Mutating an antibody Fv against a ChrR cupin-like protein

The target was a ChrR Cupin-like domain-containing protein from Bacillales: MTRPEIEFTHFEEFEAEQIPGSTKGRTQRVISKDEETGDFVRVSEFPPGVDTSEEGVQVHDYWEELYIIEGSVIDLELNKEFTAGMVASRPPGMKHGPWKSPNGCKMFEVVYYK

The starting Fv, with each chain numbered sequentially, was: VH: QVQLVQSGAEVKKPGSSVKVSCKASGGAYRRRVISWVRQAPGQGLEWMGWINPTIQLTNYAQKFQGRVIITADESSNTAYMELNSLKSEDTAVYYCAKLEFEPGLDSRFYNQLALDIWGQGTMVTVSS VL: DIVLTQTPLSLPVSLGDQASISCRSSQSLLYDDGNTYLHWYLQKPGQSPKLLIYKASNRASGVPDRFSGSGSGTDFTLKISRVEAEDLGVYFCSQSLPKYPITFGAGTKLELK

The two are predicted to dock like this:
């Protein structure tokens, strides 16, 4: 199945949904998804005040490219705050989090399986 | 269209081991979590474990812990299930199946969905 | 482990009948993400199981709309509005609640009277 053409469109026109496996109210808006490969692009959001300590350190089996659009997150293992304009590139197996985000955070994310 | 093709039937003696293969072909196969499920004659389905080859993570049902070894070879798109110390009650059809999941916060615990694609099954008979 | 109890274990029908199969879970299958992790499979004679319904009520690709799933929490139902010959076989419910081992119900055999 071919992915649709999407020209410049406000990300808020895409439906917000809870991120699978999240219990702390984190949401995503999936912009584009390849149903055959599982690759996708999303805007995700940490609500203000979120603390994901109970979810523990996370690891993914995919590549993840991230850009913080606004706000910040604190990596509780690294004890470091990351803010708008920062980027991350995470290979499969890279440990990250858990997080807290006192003032909330929005990220643009590209996920792919290479 | 992803397809799972398993190795052929086996007849084994008690105390021996069996290793069943499951080769994936077709479609985009990357990041496939492979689960193993068995079915004794006239019985229901019993989950044995799964493997995520990308992060080399396995999860075994407690009943099989210590007897089952699940491995994968990404270069050949083949998963393997080895069951040791065979007993007559291990006589069953062994299936591999692709576990569908949604990307979530932690791939180690997976937001597990259903087993959407199944292999044809491999009959393993354990008799003296 | 989460135990799934299916009823009935055998369901004799005539073609064209409505059929209803129950699955009860030993604990809620509603996860904190709002999803319900209960699935239905059909195993036709001599074949591998095939996915029919995922997340309680969603039909898998290619599954006719005469199949429907419902329920929440611990009680689930699979309905077939008009049984056809190709629907005969054993129906299994299964759960995949995150962080729990996958388990299956004992199965319900749908067979001709």
């Amino acid at each position: 199945m071919t992915r649709p053409e999407i020209e410049f469109t406000h990300f808020e026109e895409f439906e917000a949904e809870q991120i699978p496996g999240s219990t702390k109210g984190r949401t995503q808006r999936v912009i584009s998804k390849d149903e055959e490969t599982g690759d996708f692009v999303r805007v995700s959001e940490f609500p203000p005040g979120v603390d994901t300590s109970e979810e523990g350190v996370q690891v993914h089996d995919y590549w993840e490219e991230l850009y913080i659009i606004e706000g910040s997150v604190i990596d509780l293992e690294l004890n470091k705050e990351f803010t708008a304009g920062m980027v991350a590139s995470r290979p499969p197996g890279m440990k990250h989090g858990p997080w807290k985000s006192p003032n909330g955070c929005k990220m643009f994310e590209v996920v792919y399986y290479k | 269209q992803v397809q799972l093709v398993q190795s052929g039937a086996e007849v084994k003696k008690p105390g021996s081991s069996v290793k069943v293969s499951c080769k994936a072909s077709g479609g985009a196969y990357r990041r496939r979590v492979i689960s193993w499920v068995r079915q004794a004659p006239g019985q229901g389905l019993e989950w044995m474990g799964w493997i995520n080859p990308t992060i080399q993570l396995t999860n075994y049902a407690q009943k099989f812990q210590g007897r089952v070894i699940i491995t994968a070879d990404e270069s050949s798109n083949t998963a393997y299930m080895e069951l040791n110390s065979l007993k007559s009650e291990d006589t069953a059809v062994y299936y591999c199946a692709k576990l569908e999941f949604e990307p979530g916060l932690d791939s180690r615990f997976y937001n597990q969905l259903a087993l959407d694609i199944w292999g044809q099954g491999t009959m393993v008979t354990v008799s003296s | 482990d989460i135990v799934l109890t299916q009823t009935p274990l055998s369901l004799p029908v005539s073609l064209g009948d409505q059929a209803s199969i129950s699955c009860r879970s030993s604990q809620s299958l509603l996860y904190d993400d709002g999803n319900t992790y209960l699935h239905w499979y059909l195993q036709k004679p001599g074949q591998s199981p095939k996915l029919l319904i995922y997340k309680a009520s969603n039909r898998a690709s290619g599954v006719p709309d005469r199949f429907s799933g419902s329920g929440s929490g611990t009680d689930f139902t699979l309905k077939i509005s008009r049984v056809e010959a190709e629907d005969l076989g054993v129906y299994f419910c299964s759960q995949s609640l995150p962080k729990y081992p996958i388990t299956f119900g004992a199965g319900t055999k749908l067979e001709l009277k």

All structures and binding changes described here came from computational prediction, and none was measured experimentally.

In the first round, heavy-chain R30G + Y110L and light-chain Y31R ranked lower than the starting design, which was retained. Neither version could be placed reliably on the target, so no contact explained the difference.

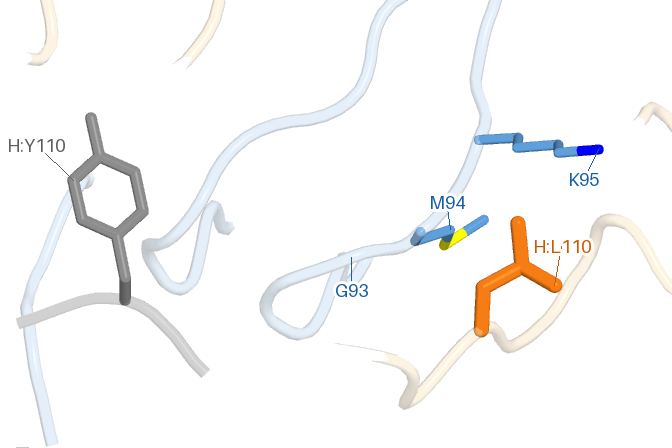
Heavy-chain Y110L near target G93, M94 and K95 with the designs superimposed, showing old side chains in gray, new ones in orange and target residues in blue. Here and below, any dashes link polar atoms that lie close in one sampled model; some don't hold up in repeat predictions, and the text doesn't count them.

Heavy-chain A28S + N52D + R108I was predicted to improve binding and became the best design so far. A credible binding mode now emerged. In CDR-H3, I108 formed a backbone-to-backbone hydrogen bond with target V59, while S28 in CDR-H1 rested against target E36. D52 in CDR-H2 lay against target D61, despite their shared negative charge. Replacing a long, charged arginine with isoleucine may have helped CDR-H3 settle, but the contributions could not be separated.

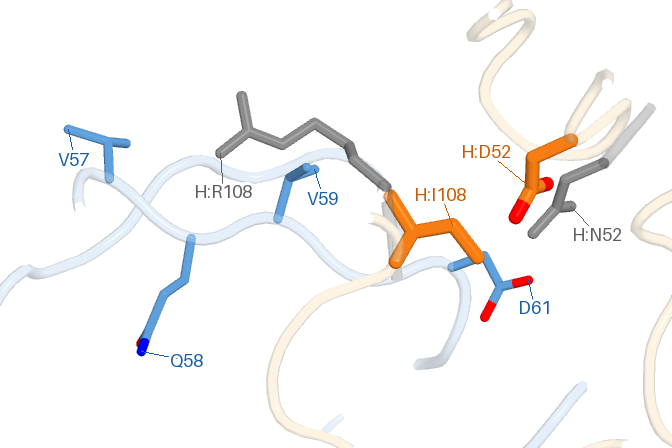
Heavy-chain R108I and N52D with target V57, Q58, V59 and D61.

Heavy-chain R32K + T54V was predicted to be neutral and was not kept. Neither basic residue at position 32 engaged the target consistently. Valine, similar in shape to threonine, preserved the packing of position 54 against target D61 and P92, suggesting that the hydroxyl was dispensable.

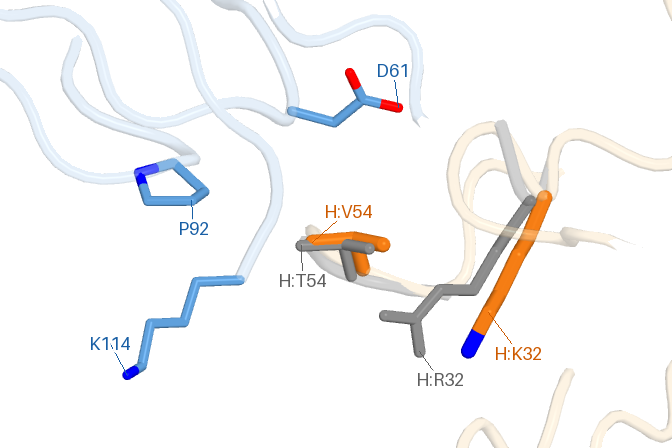
Heavy-chain T54V and R32K with target D61, P92 and K114.

Next came heavy-chain E102N + S107A + Q112L, all in CDR-H3. The predicted effect was strongly positive, and all three were carried forward. S107 had leaned on target Q58 and hydrogen-bonded to the backbone of target V59, whereas A107 packed against V59 and paired with it backbone to backbone. N102 only grazed target P20 and Y113, and L112 brushed target G21.

Neighboring residues also adjusted. Heavy-chain G104 replaced L105 as a backbone hydrogen-bond partner of target Y62, and I108 settled against target E55. Heavy-chain D106 gained a hydrogen bond to Y62, giving up both a salt bridge with target R26 and an unfavorable approach to E55. The benefit probably came from a better fit of the whole loop, with no one mutation clearly responsible.

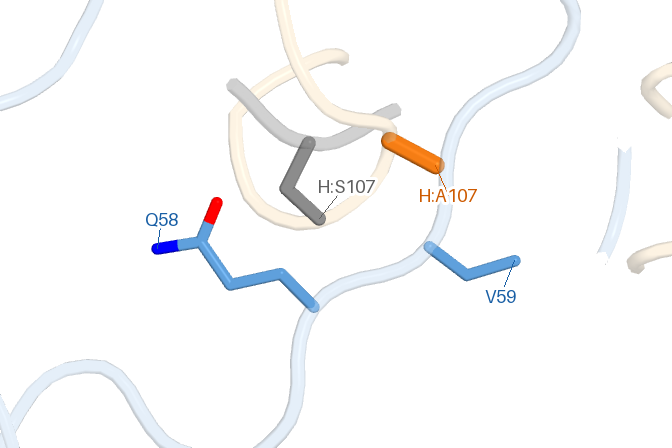
Heavy-chain S107A with target Q58 and V59.

Heavy-chain P103I + L105I + Y110W was predicted to be highly deleterious and was discarded. P103 had rested on G38 and F40 in a target strand, L105 had covered target P20, and Y110 had hydrogen-bonded to target D61. The variant had no dependable binding mode. Losing the rigid proline, branching position 105 nearer the backbone or removing the tyrosine hydroxyl could each have contributed.

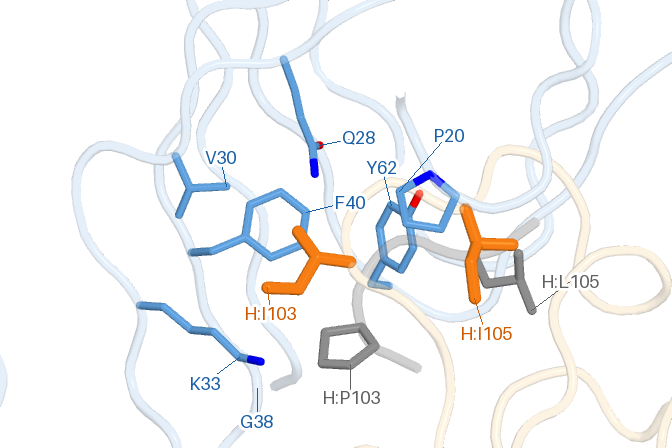
Heavy-chain P103I and L105I with target residues including P20, G38, F40 and Y62.

Heavy-chain F101Y and light-chain D32E were together predicted to be tolerated, without displacing the best design so far. F101 had packed against target G38 and Y113. Tyrosine kept the G38 contact and hydrogen-bonded to the backbone of target E35 and G38, but left Y113. The longer E32 in CDR-L1 stayed against target T23, adding a hydrogen bond to it and a salt bridge with target K24. These polar contacts brought no net gain, perhaps because they competed with water.

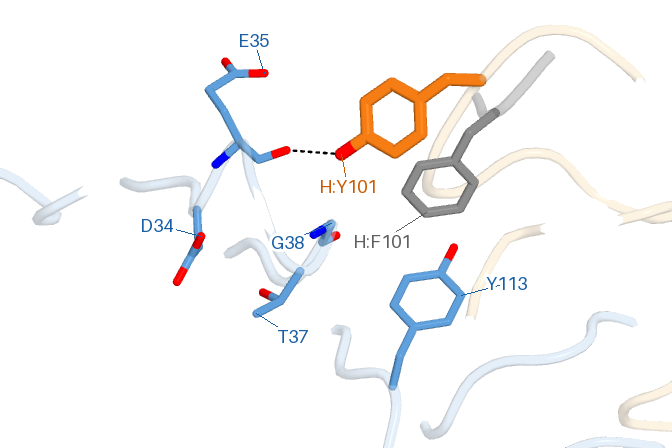
Heavy-chain F101Y with target D34, E35, T37, G38 and Y113.

Heavy-chain R31Y + D52T + N102H left the ranking essentially unchanged and was set aside. T52 still touched target D61 without the charge repulsion, and H102 packed more fully on target P20. However, Y31 lost the arginine's glancing contact with target T37, heavy-chain T54 left D61, and heavy-chain D106 lost its hydrogen bond to target Y62. Small gains and losses may have canceled.

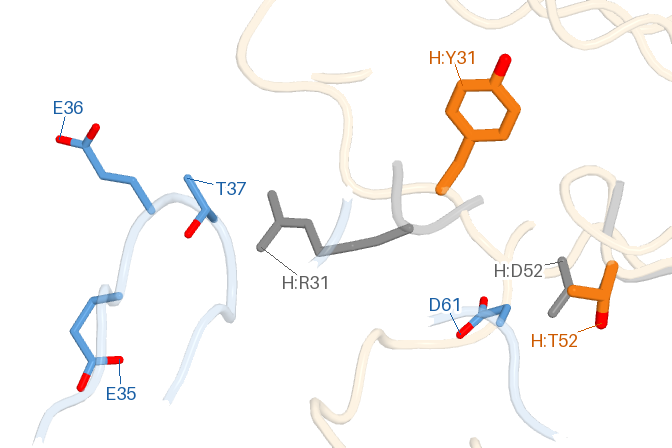
Heavy-chain R31Y and D52T with target E35, E36, T37 and D61.

Heavy-chain D52R + I55Q + Y110K was predicted to impair binding severely and was rejected. Positive charges near target D61 might seem attractive, yet the Fv could no longer be positioned with confidence. I55 had supplied a nonpolar surface against target D61, P92 and G93, and Y110 a hydrogen bond to D61. Long, flexible polar side chains were plausibly poor substitutes for these shaped contacts.

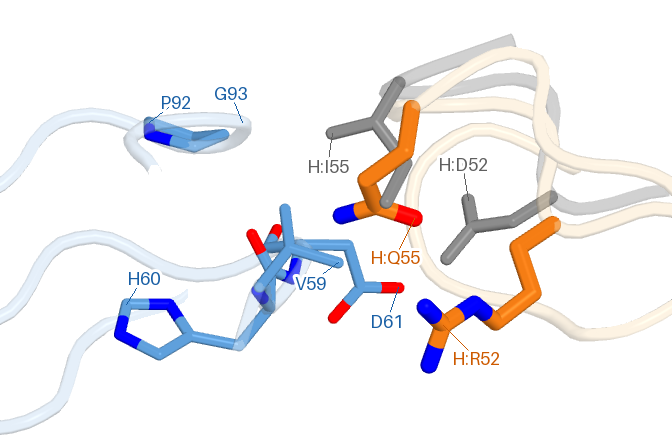
Heavy-chain I55Q and D52R with target V59, H60, D61, P92 and G93, with the designs superimposed.

Heavy-chain P103Q + D106S + I108V ranked much lower and was also dropped. The Fv shifted on the target, and Q103 merely brushed target K33 where proline had fitted against G38 and F40. The shorter S106 lacked the aspartate's contacts with target Q58 and Y62, and V108 no longer met target E55. Weakening several CDR-H3 supports at once probably unseated the loop.

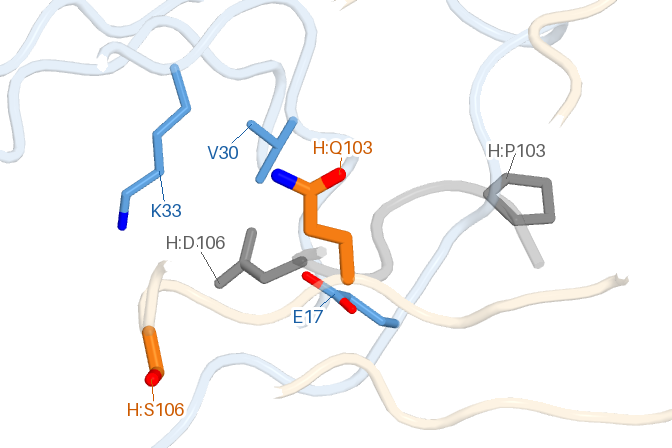
Heavy-chain P103Q and D106S with target E17, V30 and K33, with the designs superimposed.

Heavy-chain T54V + L57I, both in CDR-H2, was predicted to be beneficial and became the best design so far. In the preceding design, T54 packed only against target D61, whereas V54 also reached P92. I57 sat firmly on target V59, which leucine had only skimmed, and heavy-chain I55 extended its packing to target V59 and H60. Branched hydrophobic side chains appeared to suit this patch. Because T54V had been part of a neutral pair earlier, L57I may have mattered more, although the backgrounds differed.

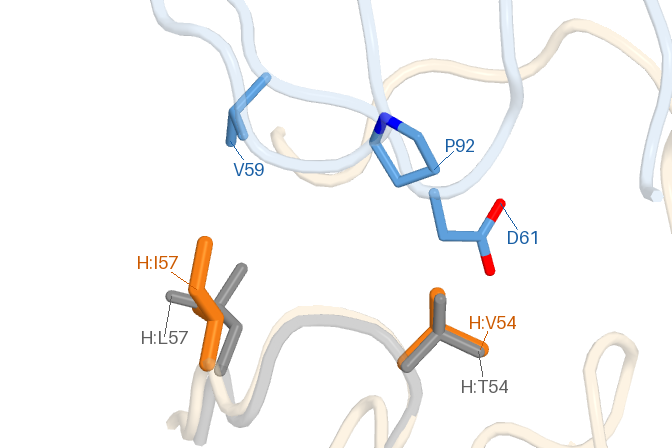
Heavy-chain T54V and L57I with target V59, D61 and P92.

For heavy-chain Q56G + E100Q and light-chain I102V, the predicted effect was negligible, and they were not adopted. None of these positions made a persistent target contact before or after mutation.

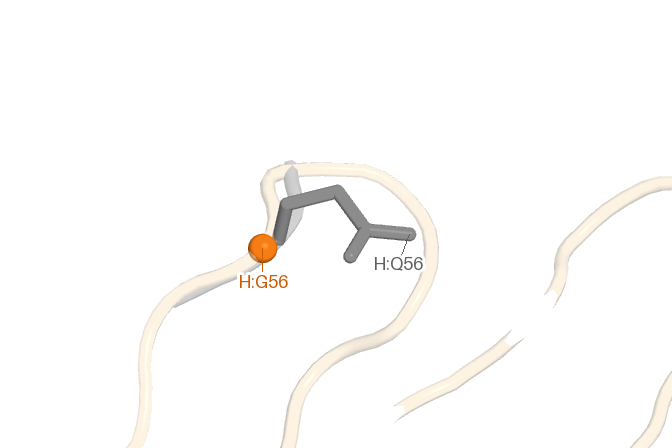
Heavy-chain Q56G, with no target residue close enough to be drawn.

Heavy-chain P53R + N111Q and light-chain A56V were predicted to be very damaging and were abandoned. These positions also lacked stable target contacts, yet the modeled binding mode became unreliable. The contacts offered no explanation, although P53 or N111 may have supported the shape of its loop.

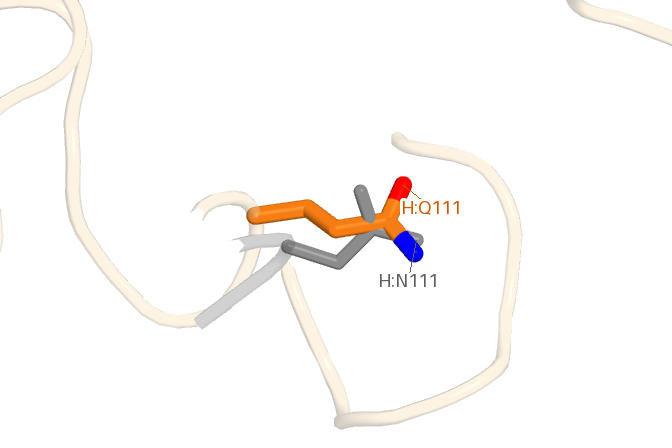
Heavy-chain N111Q with the designs superimposed and no target residue close enough to be drawn.

Heavy-chain F101Y + G104A and light-chain D32E ranked far lower, leaving the best design so far in place. The backbone of G104 had hydrogen-bonded to target Y62 and Y113, whereas A104 only grazed target V59 and H60 in a displaced complex. Y101 moved to target D61, and E32 stayed on target T23 while gaining a backbone hydrogen bond with Q18. Heavy-chain P103 and I108 lost target G38 and E55, respectively, and new contacts such as a salt bridge from heavy-chain R30 to target D39 did not compensate. Since the other two mutations had been tolerated together before the latest CDR-H2 changes, G104A was the likely cause. Its methyl group may have crowded the interface or disfavored a backbone conformation accessible to glycine.

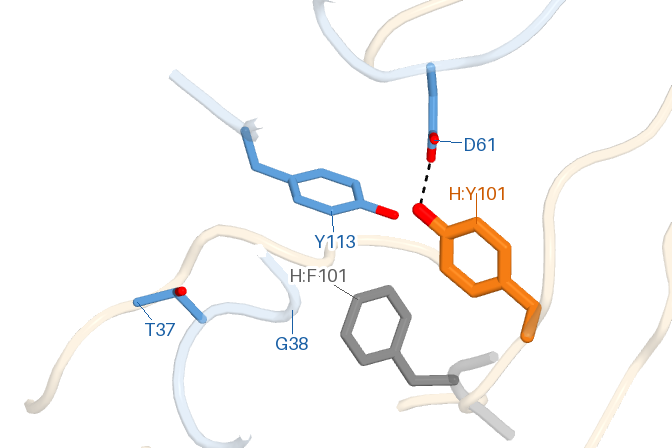
Heavy-chain F101Y with target T37, G38, D61 and Y113.

With heavy-chain R31G + Y110N + L112Y, the predicted effect was strongly negative, and the set was rejected. No convincing complex remained. R31 had made no consistent contact and L112 only brushed target G21, so loss of the hydrogen bond from Y110 to target D61 was a plausible cause. The added flexibility at 31 or bulk at 112 could also have been responsible.

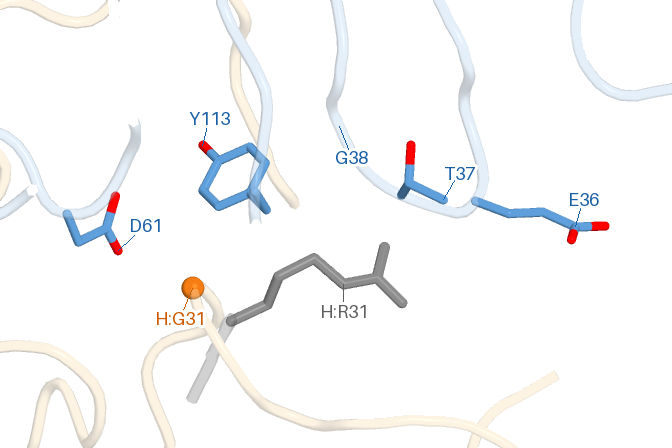
Heavy-chain R31G with target E36, T37, G38, D61 and Y113.

Heavy-chain F101D + I108V + F109L was predicted to impair binding greatly and was not retained. D101 lost the ring's packing against target G38 and Y113, and V108 scarcely reached target E55. F109 had spanned target G21, S22 and E55, whereas leucine covered only G21. Heavy-chain L105 and A107 also lost their packing on target P20 and V59. New contacts between light-chain D33 and target G21 apparently could not offset the reduced hydrophobic bulk.

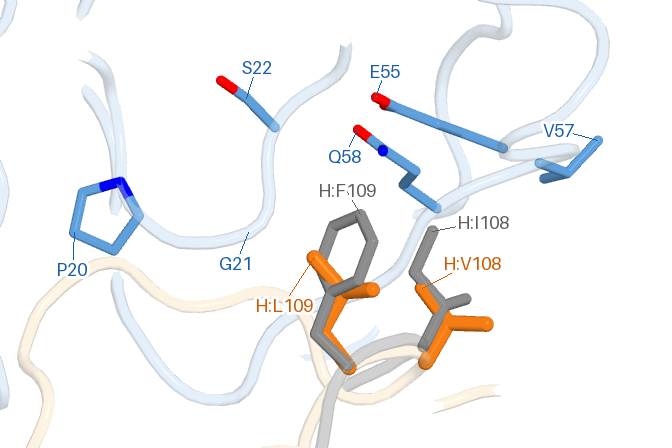
Heavy-chain F109L and I108V with target P20, G21, S22, E55, V57 and Q58.

The best design overall carried heavy-chain A28S + N52D + T54V + L57I + E102N + S107A + R108I + Q112L. It ranked far higher than the start and had a confidently predicted interface. Its sequence was: VH: QVQLVQSGAEVKKPGSSVKVSCKASGGSYRRRVISWVRQAPGQGLEWMGWIDPVIQITNYAQKFQGRVIITADESSNTAYMELNSLKSEDTAVYYCAKLEFNPGLDAIFYNLLALDIWGQGTMVTVSS VL: DIVLTQTPLSLPVSLGDQASISCRSSQSLLYDDGNTYLHWYLQKPGQSPKLLIYKASNRASGVPDRFSGSGSGTDFTLKISRVEAEDLGVYFCSQSLPKYPITFGAGTKLELK

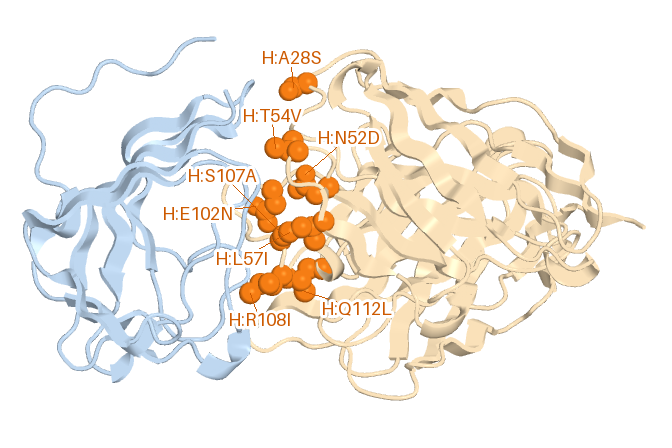
The final complex, with the target in pale blue, the binder in pale orange and side chains that differ from the start as orange spheres.

The predictions favored an interface carried by CDR-H3 and CDR-H2 of the heavy chain. In CDR-H3, they favored an aromatic residue at 101 against target G38 and Y113, proline at 103 against G38 and F40, and glycine at 104 for backbone hydrogen bonds with Y62 and Y113. Heavy-chain L105 covered target P20, D106 lay against Q58, and a small A107 paired with the V59 backbone. The preferred designs also had bulky hydrophobic residues at heavy-chain 108 and 109 against target E55 and G21–S22, and tyrosine at 110 to hydrogen-bond with target D61. In CDR-H2, branched nonpolar side chains at 54, 55 and 57 suited target V59–D61 and P92–G93. Light-chain Y31 and D32 added packing on target T23, and heavy-chain R30 a hydrogen bond to the target K114 backbone.

The predictions disfavored sets that enlarged heavy-chain G104, replaced P103 or Y110, shrank I108 and F109, or traded CDR-H2 packing for long polar side chains. Extra polar contacts did not ensure a predicted gain, and positions without target contacts were not always safe to change. Because mutations were tested in groups, these preferences for individual positions remained inferences.